The target is a bacterial DNA-binding protein.

Target sequence: MKTHTSLRQRFGARVRQLRKEKTDLSQEAFADKVGFARSYFGRVETGKANPSLDAIQTIAEGLGVEVSALFEDDD

Starting nanobody (VHH), numbered sequentially along the chain, as is the target: EVQLVESGGGLVQPGGSLRLSCAASGFSIDDYVRIGWVRRAPGKGEELVARIKPSKGKTYYADSVKGRFTISADISKNTAYLQMNSLRVEDTAVYYCARALVATTDPDGFDIWGQGTLVTVSS

Structure prediction before any mutation:
Amino acid sequence: MKTHTSLRQRFGARVRQLRKEKTDLSQEAFADKVGFARSYFGRVETGKANPSLDAIQTIAEGLGVEVSALFEDDD
Amino acid sequence: EVQLVESGGGLVQPGGSLRLSCAASGFSIDDYVRIGWVRRAPGKGEELVARIKPSKGKTYYADSVKGRFTISADISKNTAYLQMNSLRVEDTAVYYCARALVATTDPDGFDIWGQGTLVTVSS
């Protein structure tokens, strides 16, 4: 597989998409809701952070989705 | 440097056709990416008219353009195309090529944008 986009970038874009689809929360309000620093969650959504498995679980719970939904790449 | 460059816009009469091109550089369209065409008419918001995931051949069309517009990609040329047939005055807009890393219809979900190409449909 040849790619110039990282898993972090794809994950961040998916989190942003699901946040907008499943909630009415801004990036900052969602970070507050789940207990993340706002700057950290900003870096998650832009692909500049490497979230732990625990952070991924927290994100999934905050979005009301299964963890597997955070990794879907289906159109 | 990641770039999208549109071409092919112009003036056309109702019922006519145009083909827009979107040449990508700095990344491969045969990646996890989607290429979409978003249009903005004067005084209106943005509308995603079509999107393709070239690696899978999966497409999306807005109801307003179904049956009239066809999106395609040529991976060897790293280029996406929008064939616009049966054009109407209401298709008049600036058409932007854009990249998304997710399957989205929200223009806010596109991370790389071209400069736009004007399509005017007028008698």

All structures, and every verdict on whether binding rises, falls or holds, are computed rather than measured.

## Mutant 1: K53R

Binder Lys53, in CDR2, forms a salt bridge with target Asp73, hydrogen-bonds to its backbone and rests against target Asp75. If K53R is made, the binder is predicted to bind about as well as its parent, the starting design.

Arginine keeps these contacts and adds a salt bridge to target Asp75, but binder Arg34 loses its hydrogen bond to the target Asp73 backbone. Gain and loss may cancel. The parent, meaning the best design so far, is unchanged.

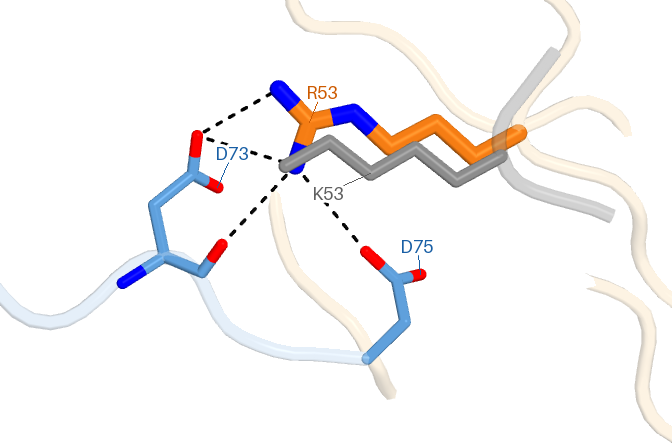
K53R beside target Asp73 and Asp75, with the old side chain gray, the new one orange and target residues blue. Dashes in these pictures mark polar contacts in a single prediction; the text goes by what most predictions agree on, which may be fewer bonds.

## Mutant 2: A103G

Binder Ala103, in CDR3, touches target Asp75 and hydrogen-bonds through its backbone to target Gln17. The binder carrying A103G is expected to roughly match the parent.

Glycine keeps the Gln17 bond and trades the Asp75 contact for a hydrogen bond between its backbone and that of target Asp74. Binder Arg34 shifts its hydrogen bond from the target backbone at Asp73 to Asp74. The methyl group seems dispensable, but Ala103 stays.

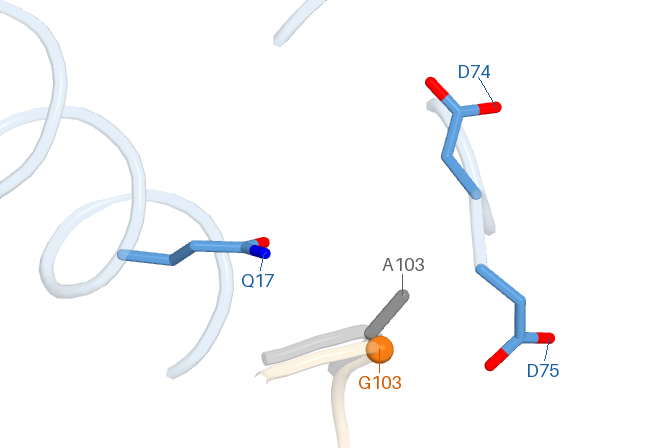
A103G with target Gln17, Asp74 and Asp75.

## Mutant 3: L101K

Binder Leu101, in CDR3, lies against target Thr5 in a loop and target Gln9 and Ala13 on a helix. Predicted effect of L101K on affinity: strongly detrimental.

The mutant cannot be placed reliably on the target, so its contacts are unknown. Lysine probably fares badly because it puts a positive charge where a nonpolar side chain fitted, beside a helix rich in arginine. Leu101 is retained.

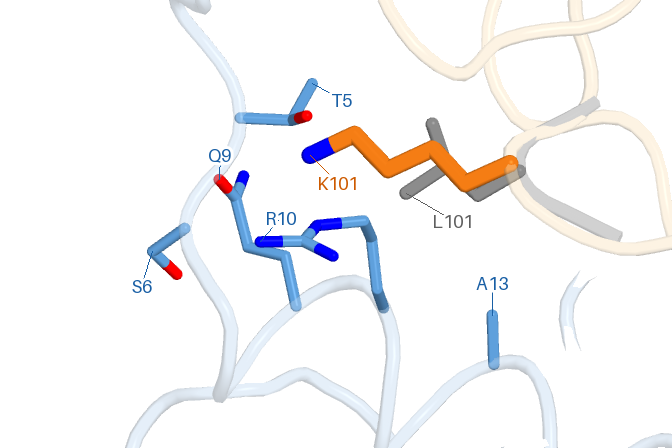
L101K laid onto the parent's pose, with target Thr5, Gln9, Arg10 and Ala13.

## Mutant 4: D108S

Binder Asp108, in CDR3, forms salt bridges with Arg16 and Lys20 on the target helix. With D108S, the binder is predicted to bind about equally well.

Serine only grazes target Lys20, while binder Lys53 gains a salt bridge to target Asp75. The lost charge pairs may be worth little, as is common where water competes for them, or the new one may compensate. The replacement is not carried forward.

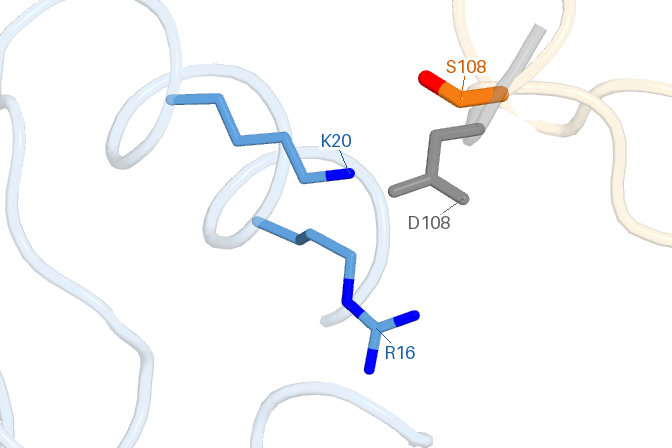
D108S with target Arg16 and Lys20.

## Mutant 5: Y32H

Binder Tyr32, in CDR1, leans on the helical target residue Arg10. The binder carrying Y32H outperforms the parent in modelled binding.

Histidine still lies against Arg10, and binder Lys53 gains a salt bridge to target Asp75. That bridge also appeared with D108S without benefit, so it is unlikely to be the whole explanation. The smaller ring may simply fit more easily. This mutant becomes the parent.

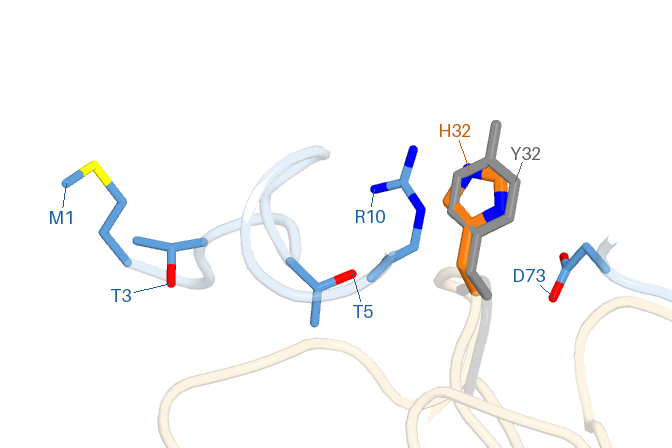
Y32H with target Met1, Thr3, Thr5, Arg10 and Asp73.

## Mutant 6: R51H

Binder Arg51, in CDR2, makes a salt bridge with Asp75 at the end of the target's acidic tail. Expected effect of R51H on affinity: severely detrimental.

No dependable binding geometry emerges. Histidine is shorter than arginine and mostly uncharged at neutral pH, so it likely lacks both the reach and the charge to hold the tail. The parent keeps Arg51.

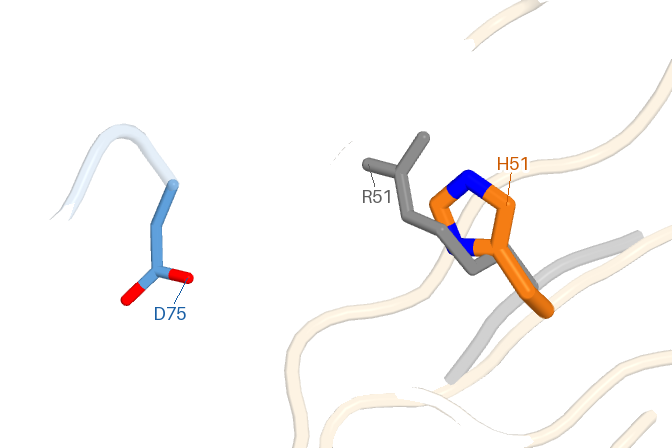
R51H with target Asp75.

## Mutant 7: F27K

Binder Phe27, in CDR1, just brushes Lys2 and Thr3 near the target's N-terminus. If F27K is made, predicted binding stays about the same.

Lysine makes only glancing contact with target His4. Binder Asp30 now meets target Thr3 and His4 and hydrogen-bonds to the His4 backbone. Meanwhile, binder Asp31 loses its hydrogen bond to target Thr5, and binder Leu101 loses contact with target Ala13. The interface seems to rearrange without net gain, and Phe27 stays.

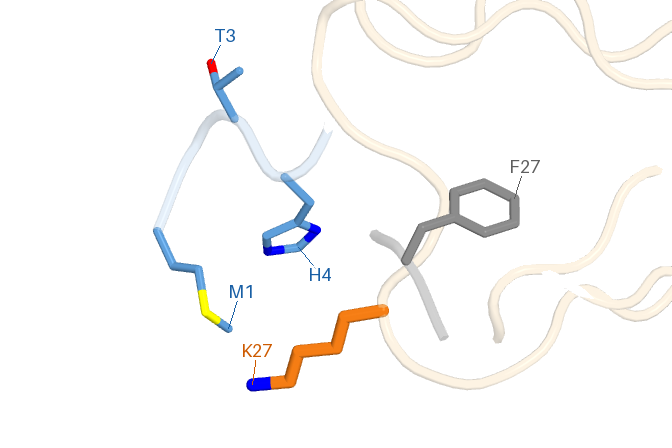
F27K with target Met1, Thr3 and His4.

## Mutant 8: K58Y

Binder Lys58, in CDR2, rests against target Asp75. The binder carrying K58Y is predicted to bind far less well than the parent.

Its position on the target is too uncertain for contacts to be read. A bulky, rigid ring may crowd the end of the target's tail, which a flexible lysine can accommodate. The replacement is dropped.

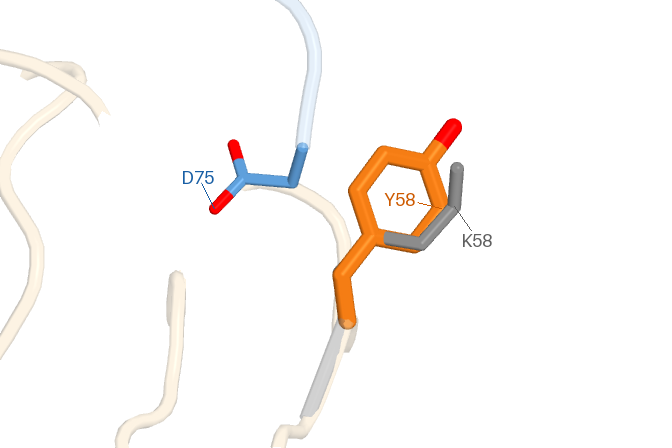
K58Y laid onto the parent's pose, with target Asp75.

## Mutant 9: D31T

Binder Asp31, in CDR1, sits against target His4 and hydrogen-bonds to it, to target Thr5 and to the Thr5 backbone. Computed effect of D31T on affinity: strongly detrimental.

The mutant has no trustworthy bound arrangement. A carboxylate can accept several hydrogen bonds at once, and the neutral hydroxyl of a branched threonine probably cannot reproduce that hold on the target's N-terminal loop. Asp31 remains.

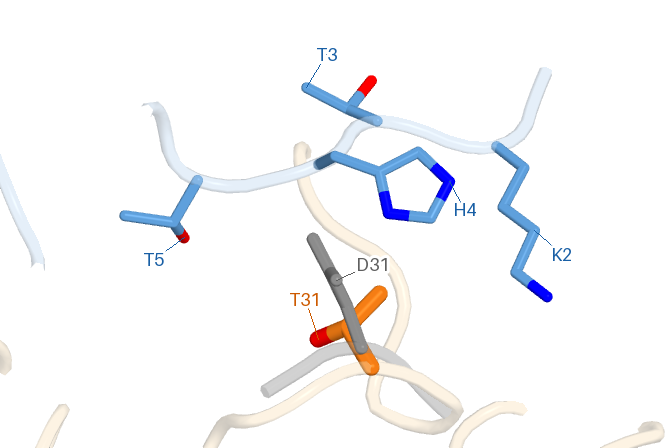
D31T with target Lys2, Thr3, His4 and Thr5.

## Mutant 10: K58N

Binder Lys58, the CDR2 residue lying against target Asp75, is now replaced by asparagine. With K58N, the binder is expected to bind about as well as the parent.

Asparagine preserves the contact with Asp75. A positive charge therefore seems unnecessary here, which points to size or shape as the trouble with tyrosine. The parent keeps Lys58.

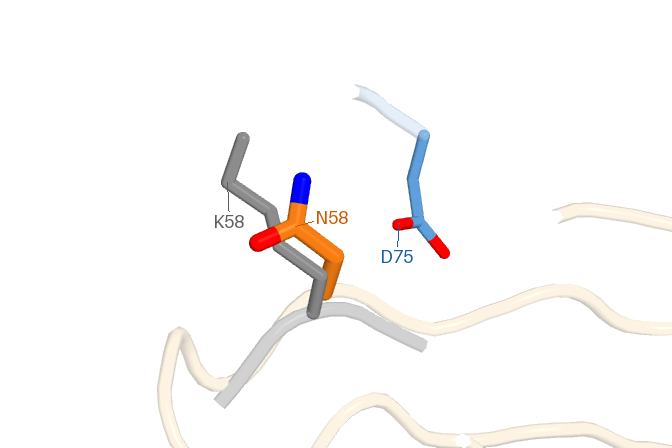
K58N with target Asp75.

## Mutant 11: D108S

In the parent containing His32, binder Asp108 of CDR3 forms a salt bridge with target Lys20. Carrying D108S, this binder roughly matches the parent in predicted binding.

Serine hardly reaches Lys20, and binder Asp106 loses its own salt bridge to that target residue. Serine is thus tolerated in both backgrounds, suggesting that charge pairing with Lys20 contributes little. The parent is unchanged.

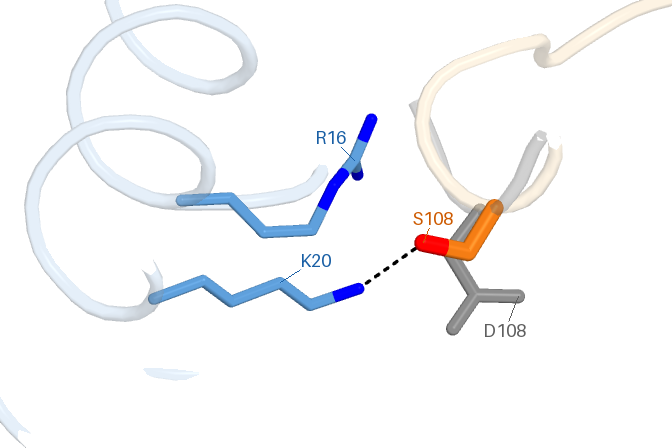
D108S with target Arg16 and Lys20.

## Mutant 12: D108P

The same binder Asp108, paired with target Lys20, is changed to proline. Predicted effect of D108P on affinity: detrimental.

As with serine, the new residue only skims Lys20 and binder Asp106 loses its salt bridge. In addition, binder Lys58 loses contact with target Asp75. Since serine removes the charge without evident cost, the likelier cause is proline's constrained backbone and missing amide hydrogen, which could distort CDR3. Asp108 stays.

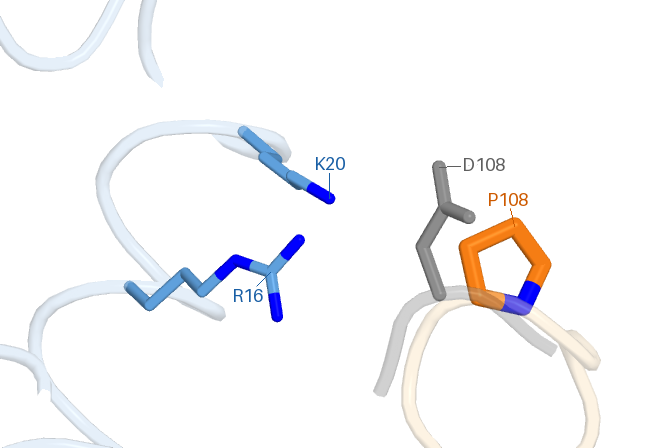
D108P with target Arg16 and Lys20.

## Mutant 13: D31Q

Binder Asp31 ties CDR1 to target His4 and Thr5 through hydrogen bonds. If D31Q is made, the binder is predicted to bind worse.

Glutamine still touches His4 but makes none of those bonds. Farther off, binder Arg34 and Lys53 lose their hydrogen bonds to the target Asp73 backbone, and Lys53 loses its salt bridge to target Asp75. Together with D31T, this suggests that the site needs a short, charged acceptor, and that polarity alone is not enough. Asp31 is kept.

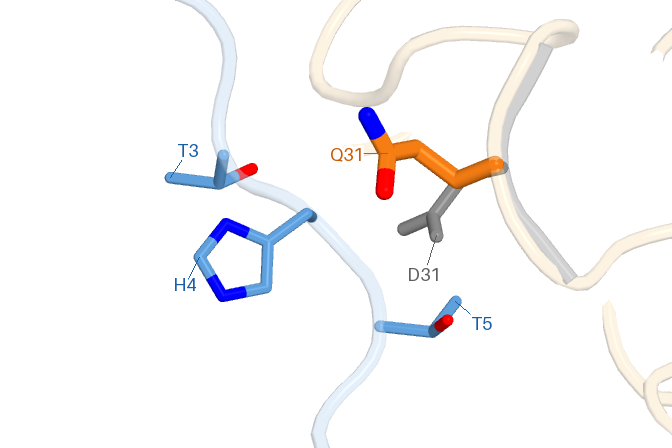
D31Q with target Thr3, His4 and Thr5.

## Mutant 14: K53R

In the current parent, binder Lys53 of CDR2 forms salt bridges with target Asp73 and Asp75, hydrogen-bonds to the Asp73 backbone and lies against Asp75. The binder carrying K53R is predicted to bind better than this parent.

Arginine makes the same contacts, so these do not explain the gain. Its broad guanidinium group may pair with the carboxylates more favorably. The replacement was neutral in the Tyr32 background, where binder Arg34 lost a hydrogen bond, and no such loss occurs here. The new parent carries Y32H and K53R.

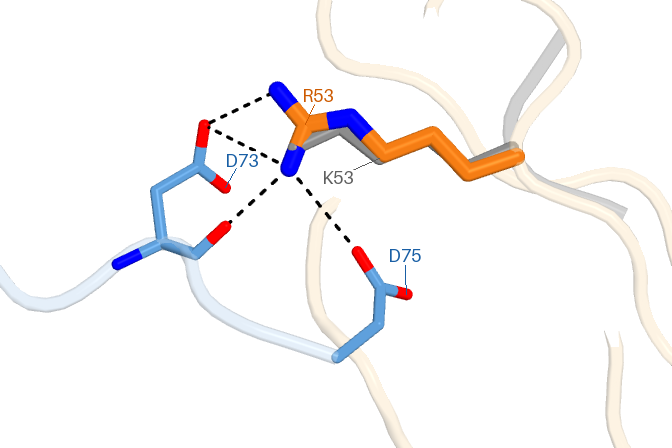
K53R with target Asp73 and Asp75.

## Mutant 15: G109L

Binder Gly109, in CDR3, has no lasting contact with the target. Expected effect of G109L on affinity: beneficial.

Leucine settles against Arg16, Gln17 and Lys20 on the target helix. Although their tips are polar, these side chains have hydrocarbon stems that a leucine can cover. That added packing apparently outweighs the hydrogen bonds lost from binder His32 to target Asp73, and from binder Arg34 and Arg53 to the Asp73 backbone. G109L joins the parent.

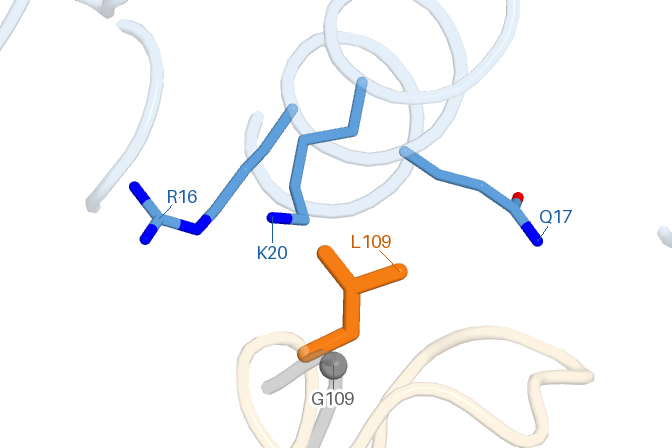
G109L with target Arg16, Gln17 and Lys20.

## Mutant 16: V102Y

Binder Val102, in CDR3, nestles among Ala13, Arg14 and Gln17 on the target helix. If V102Y is made, the binder is predicted to bind far worse.

Tyrosine keeps contact with Ala13 and Arg14, leaves Gln17 and reaches target Arg10 and Asp73. Binder Ser28 and Arg34 gain packing against target Lys2 and Asp75, respectively, and binder His32 regains its hydrogen bond to target Asp73. However, binder Arg53 loses its salt bridge to target Asp75. The large ring probably disturbs a close fit in a way the added contacts cannot repay. Val102 stays.

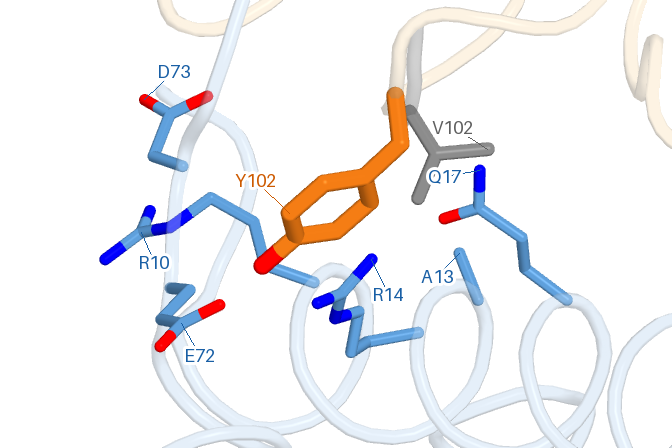
V102Y with target Arg10, Ala13, Arg14, Gln17 and Asp73.

## The best design and what the target favors

The top-ranked design is mutant 15, which carries Y32H, K53R and G109L. It is predicted to bind far better than the starting design, and its interface is modelled with confidence.

Final sequence: EVQLVESGGGLVQPGGSLRLSCAASGFSIDDHVRIGWVRRAPGKGEELVARIRPSKGKTYYADSVKGRFTISADISKNTAYLQMNSLRVEDTAVYYCARALVATTDPDLFDIWGQGTLVTVSS

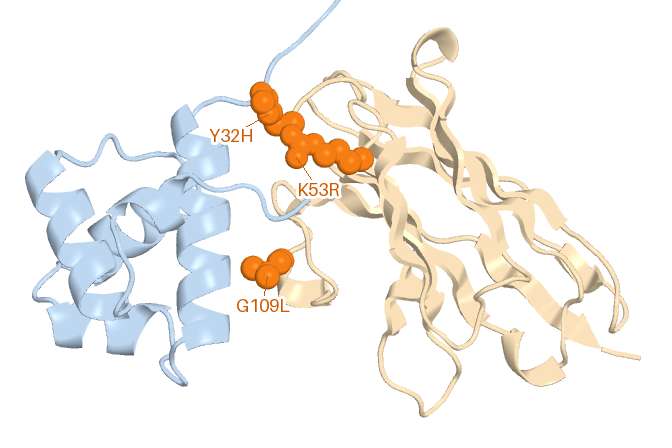
The whole final complex, with the target pale blue, the binder pale orange and the side chains that differ from the start as orange spheres.

The predictions favor a binder that meets each part of this site with different chemistry. The target's acidic tail, Asp73 to Asp75, suits long, positive side chains. Binder Arg34 and Arg53 form the salt bridges in the final design, and arginine is much preferred to histidine at binder position 51. The advantage of arginine over lysine at 53 appears only alongside binder His32, which is itself favored over tyrosine against target Arg10.

The target's N-terminal loop, at His4 and Thr5, favors the short carboxylate of binder Asp31 over threonine or glutamine. The target helix, from Gln9 to Lys20, favors aliphatic packing from binder Leu101, Val102 and Leu109, with the backbone of binder residue 103 hydrogen-bonding to target Gln17. Despite the helix's positive charge, covering it seems to matter more than pairing it with binder Asp108.

Among binder positions, the predictions tolerate lysine at 27, asparagine at 58, glycine at 103 and serine at 108. They argue against lysine at 101, a bulky tyrosine at 58 or 102, and proline at 108.